# Side-chain swaps in a nanobody against a MerR family regulator

The target is a MerR family DNA-binding transcriptional regulator from Actinomycetota, possibly a single domain of it: MESSSAYTALLTPAEVARLFRVDPKTVTRWAQSGKLSPLRTLGGHRRYRREEVERLLTESTGEDAN

Our starting nanobody, numbered sequentially like the target, is: DVQLVESGGGLVQPGGSLRLSCAASGFDPNKATMGWFRQAPGKEREFIGAIVWSIGSTFYAVSEWGRFTISRDNSKNTLYLQMNSLRPEDTAVYYCAAIFVSGSRGDRITSYWGQGTLVTVSS

Predicted complex (target, then binder):
């Protein structure tokens, strides 16, 4: 039986920041610029969809800034 | 120059195990997040998991809960992917990647990729 991947569907800002080795404020800027689409818990805390975070890891190839 | 060389791929029977290695050179791994990706024929590249090298914290994709383990050997600058209970759908080219965030406000995400190592799971 095939099971869907539901291991951890949502990430906290701290988890995203740790993954990319950035400050949580950087993650907020990514959300404001549209790199990520934040969700909010009932308590108002931000969460990020794992699939979007994985996409950032996958799509970040070959770009050198001058 | 960043260099990533994957090895350990090959033919394995369903239910088997395989350990992939990725030798890293040309950069300080403590400044990177390193990851494993795969690409099956006709499909887009799929994220498997990553490790924040400096602290050893791991992050796994949703699809392979419990079957794959990422580790590293600091003394050899080598990233590992231990794959267990392999299935035919795990057949793919497996890639190692080094991921950096740069720029004055952390607005650039840059990835370097290895050449890949082929894993074939077939009875």
């Amino acid at each position: 039986m095939e099971s869907s991947s539901a291991y951890t569907a949502l990430l906290t800002p701290a988890e995203v920041a740790r993954l990319f080795r950035v400050d949580p404020k950087t993650v907020t800027r990514w959300a404001q610029s549209g790199k990520l689409s934040p969700l909010r818990t009932l308590g108002g805390h931000r969460r990020y969809r794992r699939e979007e975070v994985e996409r950032l890891l996958t799509e970040s190839t070959g770009e050198d800034a001058n | 120059d960043v260099q990533l060389v994957e090895s350990g791929g090959g033919l394995v029977q369903p239910g088997g195990s395989l350990r992939l290695s990725c030798a890293a050179s040309g950069f300080d791994p403590n400044k990177a997040t390193m990851g494993w990706f795969r690409q099956a024929p006709g499909k887009e590249r799929e994220f498997i998991g990553a490790i924040v090298w400096s602290i050893g914290s791991t992050f796994y994709a949703v699809s392979e809960w419990g079957r794959f383990t990422i580790s590293r050997d600091n003394s050899k600058n080598t990233l590992y992917l231990q794959m267990n209970s392999l299935r035919p759908e795990d057949t793919a080219v497996y890639y190692c990647a080094a991921i950096f965030v740069s720029g004055s406000r952390g607005d650039r995400i840059t990835s370097y990729w290895g050449q890949g190592t082929l894993v074939t799971v077939s009875s």

Structures and binding effects alike are computed estimates, and none has been tested experimentally.

1. We begin with N30Y and S111L. The binder's N30 hydrogen-bonds through its backbone to target R21, while S111 bonds to target S60 and rests against T61. Predicted affinity is essentially unchanged, so the starting design remains our baseline. Y30 only grazes R21, and L111 makes backbone bonds with target T61 and E63, so gains may offset losses.

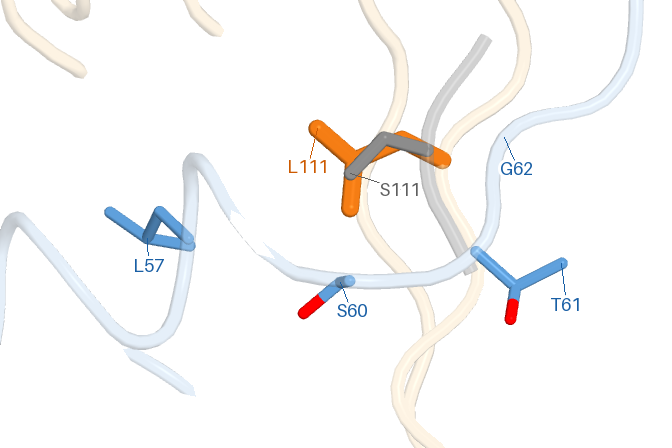
S111L beside target L57, S60, T61 and G62, with the old side chain gray, the new one orange and the target blue. Only one of the repeated predictions is pictured each time, with dashes for its possible hydrogen bonds; only those that persist from model to model count as bonds in the text.

2. Next come A32E and V101N. Binder A32 brushes target R21, and V101 sits against target F20, V22 and W30. The modelled interaction gets far weaker, and we drop both swaps. No reliable pose emerges, but a polar asparagine plausibly suits that hydrophobic patch poorly, and the added charge may also cost something.

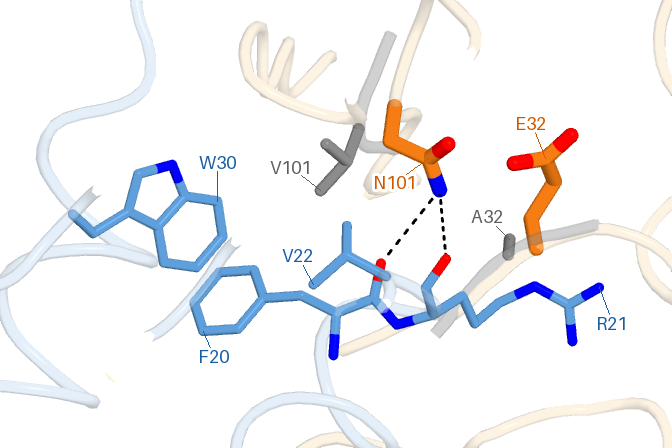
V101N and A32E with target F20, R21, V22 and W30.

3. This mutant combines S54D, G103E and S111W. Binder S54 skims target R21, G103 has no stable partner, and S111 contacts target S60 and T61. Predicted affinity increases, giving us a new baseline. D54 forms a salt bridge with R21, W111 lies against target L57 and T61, and E103 stays unengaged. Charge pairing and added nonpolar contact could each contribute.

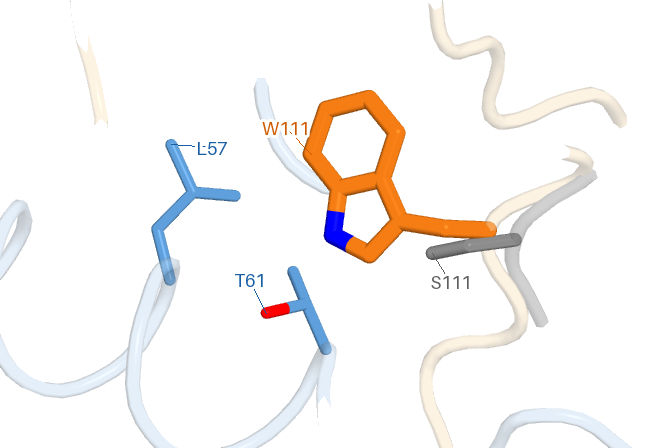
S111W near target L57 and T61, with the old binder laid onto the new pose.

4. Now consider D54R, T58E and T110A. Binder D54 pairs with target R21, while binder T58 lightly touches target S4 and S5, and T110 grazes target D64 and N66. The mutant underperforms badly in silico and is discarded. Without a dependable pose, we can only infer that arginine repels R21 where aspartate attracts it.

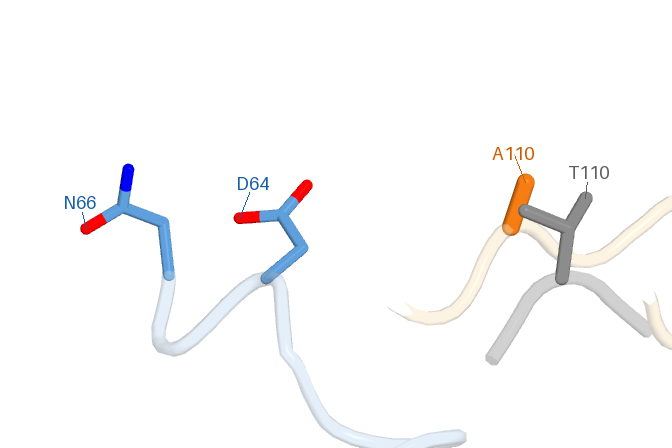
T110A with target D64 and N66.

5. N30S and T110S replace binder residues that make glancing contact, the first with target R21 and the second with target D64 and N66. The modelled interaction holds steady, and the baseline stays. S30 still brushes R21, and S110 has no lasting contact. Neither original side chain seems to contribute much here.

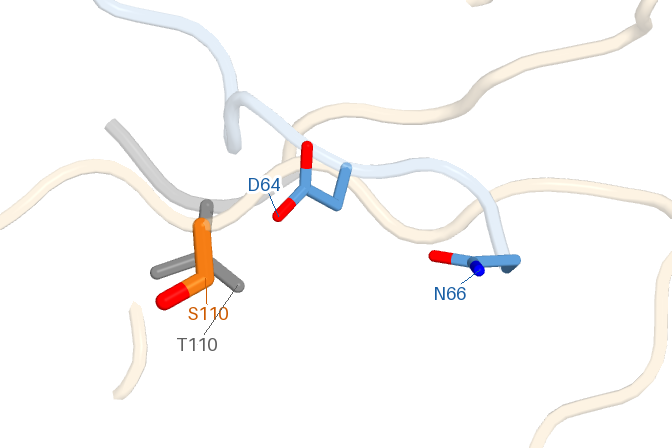
T110S beside target D64 and N66.

6. We turn to R108H and W111I. Binder R108 forms a salt bridge with target D64, and W111 covers target L57 and T61. Predicted affinity is about the same, so neither swap is kept. H108 loses the bridge, while I111 meets target L57 and S60. This suggests the bridge is dispensable and a smaller hydrophobic residue can serve beside L57.

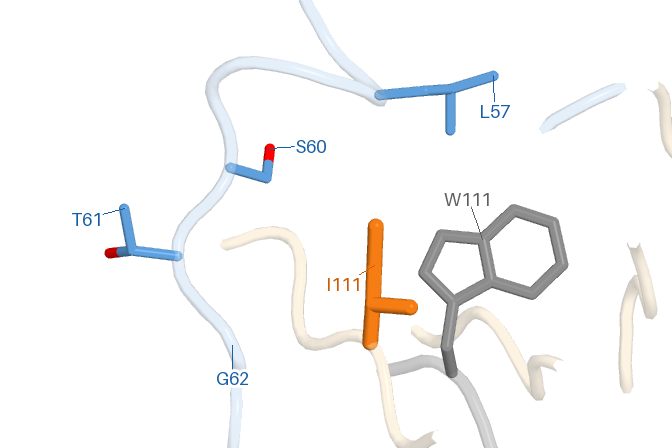
W111I with target L57, S60, T61 and G62.

7. Take A32M and T58K. The backbone of binder A32 bonds to target R21, and binder T58 skims target S4 and S5. This mutant outperforms the baseline in silico and replaces it. M32 merely grazes R21, as K58 does target S5 and A6. Binder N30 regains its bond to R21, but other contacts disappear, so the contacts offer no clear explanation.

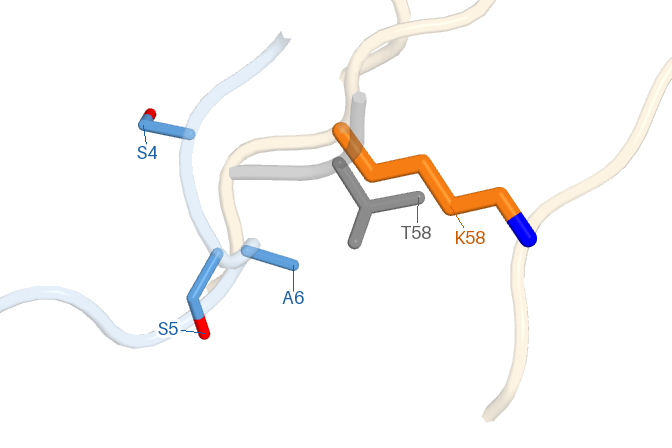
Binder swap T58K near target S4, S5 and A6.

8. Here the swaps are V52D, W53D and T110L. Binder V52 rests on target R18 and L19, W53 brushes target R21, and T110 meets target G62. Predicted affinity decreases sharply, and we keep the baseline. D53 gains a salt bridge to R18, and L110 reaches target E63 and A65, but D52 loses L19. Replacing nonpolar side chains with charges beside that leucine probably costs more than the bridge returns.

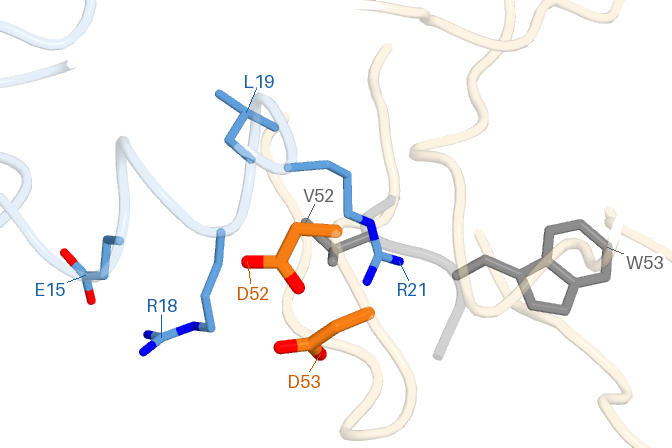
V52D and W53D with target E15, R18, L19 and R21.

9. Next we try K31E, K58T and W111R. Binder K31 bonds through its backbone to target R21, K58 grazes target S5 and A6, and W111 both presses against and hydrogen-bonds to target L57. The modelled interaction gets weaker, so these swaps go no further. E31 keeps its bond, and binder T58 has no steady partner. R111 bonds to the target backbone at L56, L57 and E59 but gives up the packing against L57, which may matter more.

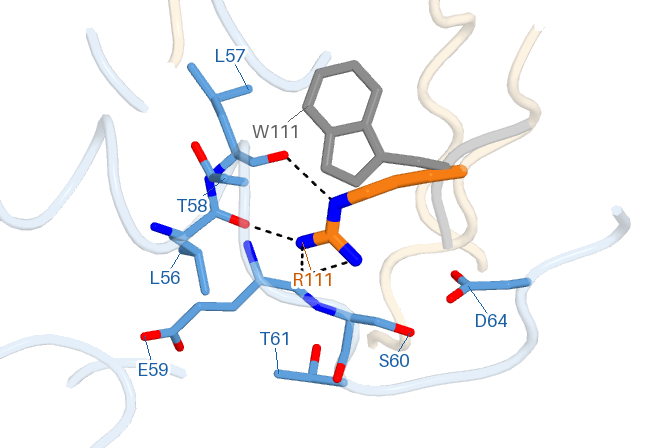
W111R alongside target L56 through T61 and D64.

10. This mutant carries K58L, V101L and R108S. Binder K58 lies lightly against target S5 and A6, V101 nestles against target F20 and V22, and R108 now pairs with target E63. It is expected to be a weaker binder and is set aside. L58 contacts A6, S108 loses the salt bridge, and L101 only skims target R21 and V22. Leucine may fit the valine's site poorly despite being hydrophobic, though its effect is not isolated.

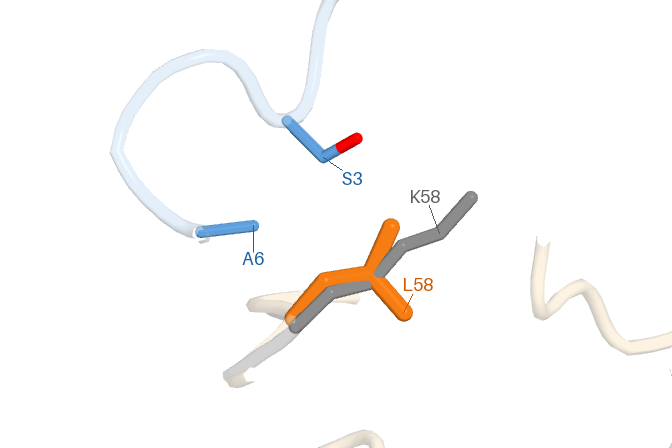
K58L with target S3 and A6.

11. Consider T33Q and I55L. Binder T33 bonds to the backbone of target L19 and fits against L19 and R21, while I55 brushes target R18. The modelled interaction gets much weaker, and the baseline stands. Q33 bonds to the R18 backbone instead, and L55 leans on R18. Binder I99 and I109 both lose target F20, so the longer glutamine may be shifting the binder off that hydrophobic patch.

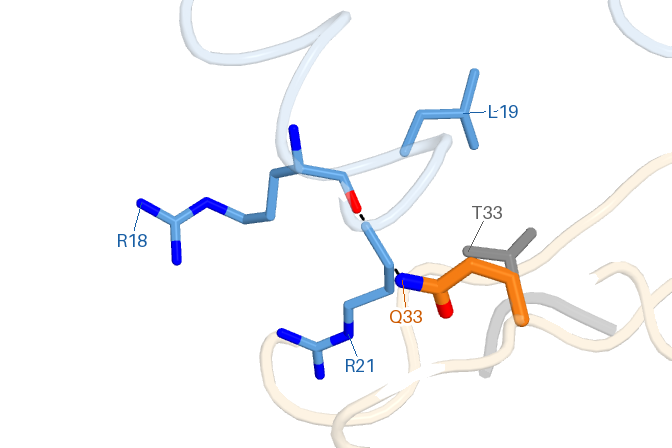
T33Q near target R18, L19 and R21.

12. Now we combine K31T, I99L and T110L. Binder K31 has a backbone bond to target R21, I99 touches target F20, and T110 touches target G62. Predicted affinity increases, and this becomes the baseline. T31 only grazes R21, whose bond passes to binder M32. L99 spans target F20 and L57, L110 lies along target E63 and A65, and binder I109 also reaches L57. Fuller hydrophobic packing is a likely reason, although L110 also appears in mutant 8 and cannot guarantee a gain.

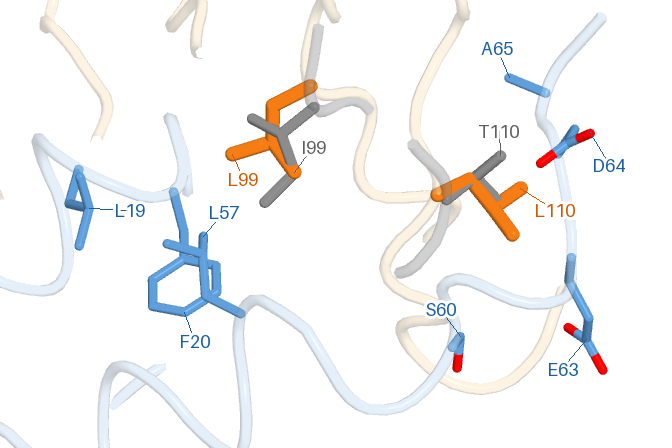
I99L and T110L with target residues including F20, L57, E63 and A65.

13. M32A, D54S and E103G restore starting residues. Binder M32 bonds through its backbone to target R21, D54 pairs with the same arginine, and E103 skims target V22 and T26. The mutant underperforms by a wide margin in silico, so the baseline is retained. A32 scarcely reaches R21, G103 has no stable contact, and S54 offers R21 a neutral hydrogen bond. Losing the salt bridge is a plausible cause, though the other reversions may share responsibility.

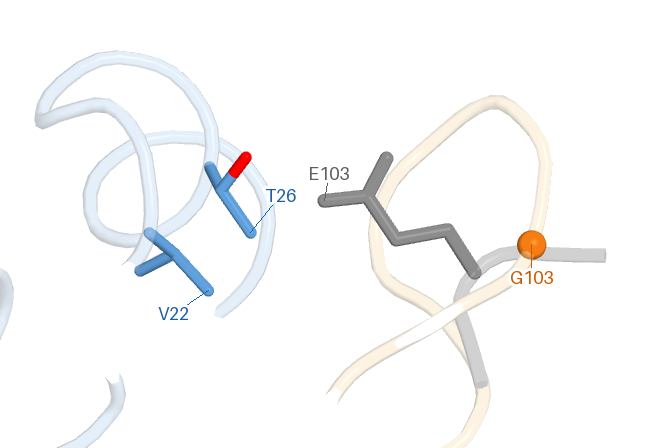
E103G beside target V22 and T26.

14. We move to D54T, I55R and S57N. Binder D54 holds its salt bridge to target R21, I55 grazes target R18, and S57 has no regular partner. Predicted affinity decreases, and nothing is carried forward. T54 only brushes R21, R55 brings its positive charge close to R18, and N57 remains free. Both lost attraction and added repulsion would fit this arginine-rich stretch of the target.

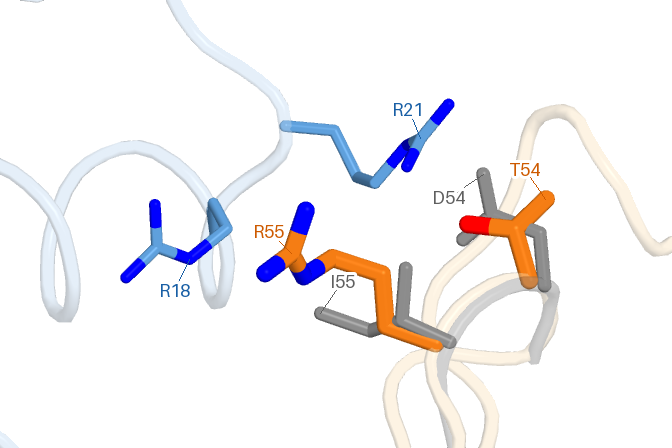
I55R and D54T with target R18 and R21.

15. Next are T31E, I55T and L110T. Binder T31 and I55 lightly touch target R21 and R18 respectively, and L110 rests against target E63 and A65. We get a weaker modelled interaction and stay with the baseline. E31 makes a backbone bond to R21, T55 loses contact, and T110 moves to target D64. Binder I109 also leaves target L57, so reduced nonpolar packing may be responsible.

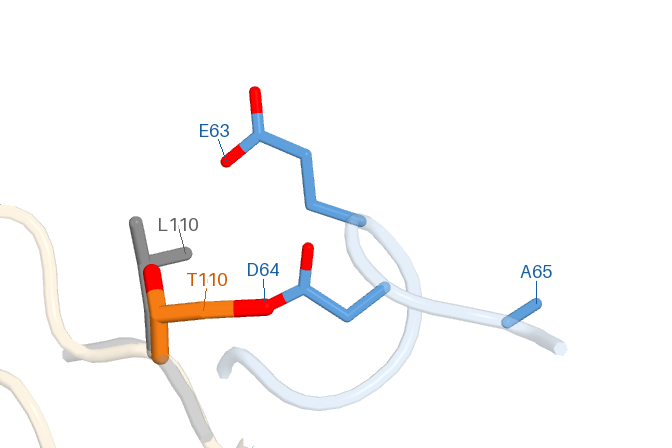
L110T near target E63, D64 and A65.

16. This mutant has K58V, F59V and Y112L. Binder K58 now forms a salt bridge with target E2. F59 sits among target L11, L19, R50, V53, E54 and L57, and Y112 lies on target A65 and N66. The mutant underperforms in silico and is dropped. V58 gains backbone bonds with target S5 and Y7, but V59 retains only L19 and R50, and L112 disengages. Valine is probably too small for the phenylalanine's site.

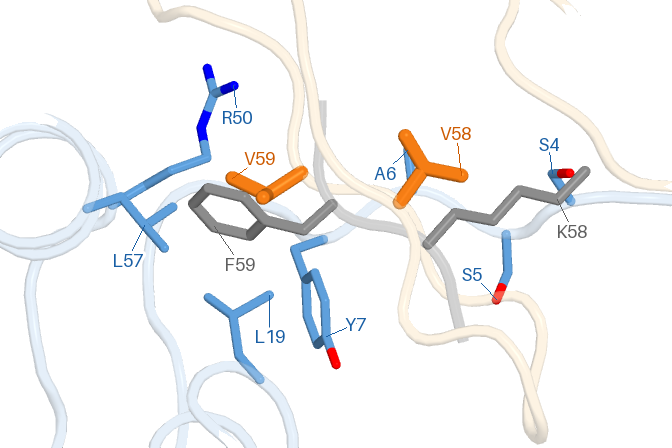
F59V and K58V with target S4 through Y7, L19, R50 and L57.

17. F59M and Y112P revisit the same aromatic residues, with binder F59 in its broad site around target L19 and V53, and Y112 against target A65 and N66. A weaker binder is expected, so the baseline holds. M59 keeps target R50, V53 and E54 but loses L11, L19 and L57, while P112 just brushes A65. The rings seem useful, but they change together in both mutants, so we cannot divide the effect between them.

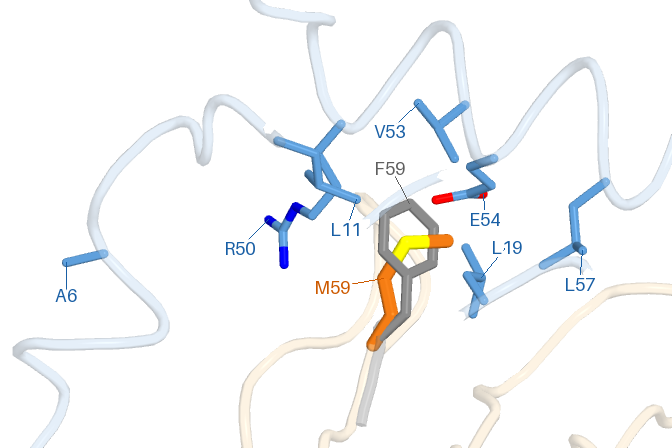
F59M among target A6, L11, L19, R50, V53, E54 and L57.

The best design overall is mutant 12, which carries K31T, A32M, S54D, T58K, I99L, G103E, T110L and S111W. Its interface is confidently modelled, and it is expected to be a much stronger binder than the start. Its sequence is: DVQLVESGGGLVQPGGSLRLSCAASGFDPNTMTMGWFRQAPGKEREFIGAIVWDIGSKFYAVSEWGRFTISRDNSKNTLYLQMNSLRPEDTAVYYCAALFVSESRGDRILWYWGQGTLVTVSS

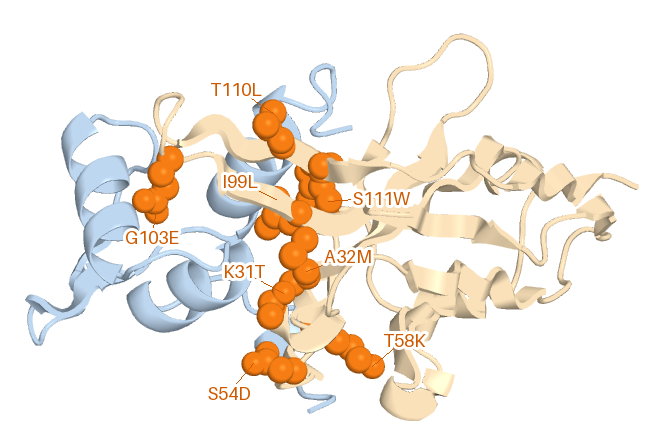
The whole final complex, with the target pale blue, the binder pale orange and the side chains that differ from the start as orange spheres.

So what does this target want? The predictions favor well-fitted hydrophobic side chains over target L19, F20, V22 and L57. On the binder, that means valines at 52 and 101, phenylalanine at 59, leucine at 99 and isoleucine at 109, supported by framework F37 and F47. Position 111 appears to accept tryptophan or isoleucine, and binder L110 and Y112 follow the target's C-terminal tail.

The predictions also favor an aspartate at binder position 54, facing target R21, and a compact threonine at 33, bonded to the backbone of target L19. Binder M32 and K58 are favored as a pair, while positions 30 and 108 seem more tolerant.

They argue against positive charge at binder positions 54 and 55, polar replacements at 52 and 101, arginine at 111, longer side chains at 33 and 101, and removing the rings at 59 and 112. Extra hydrogen bonds or salt bridges do not reliably make up for lost packing in these models. Because every mutant combines swaps, each preference at a single position remains an inference.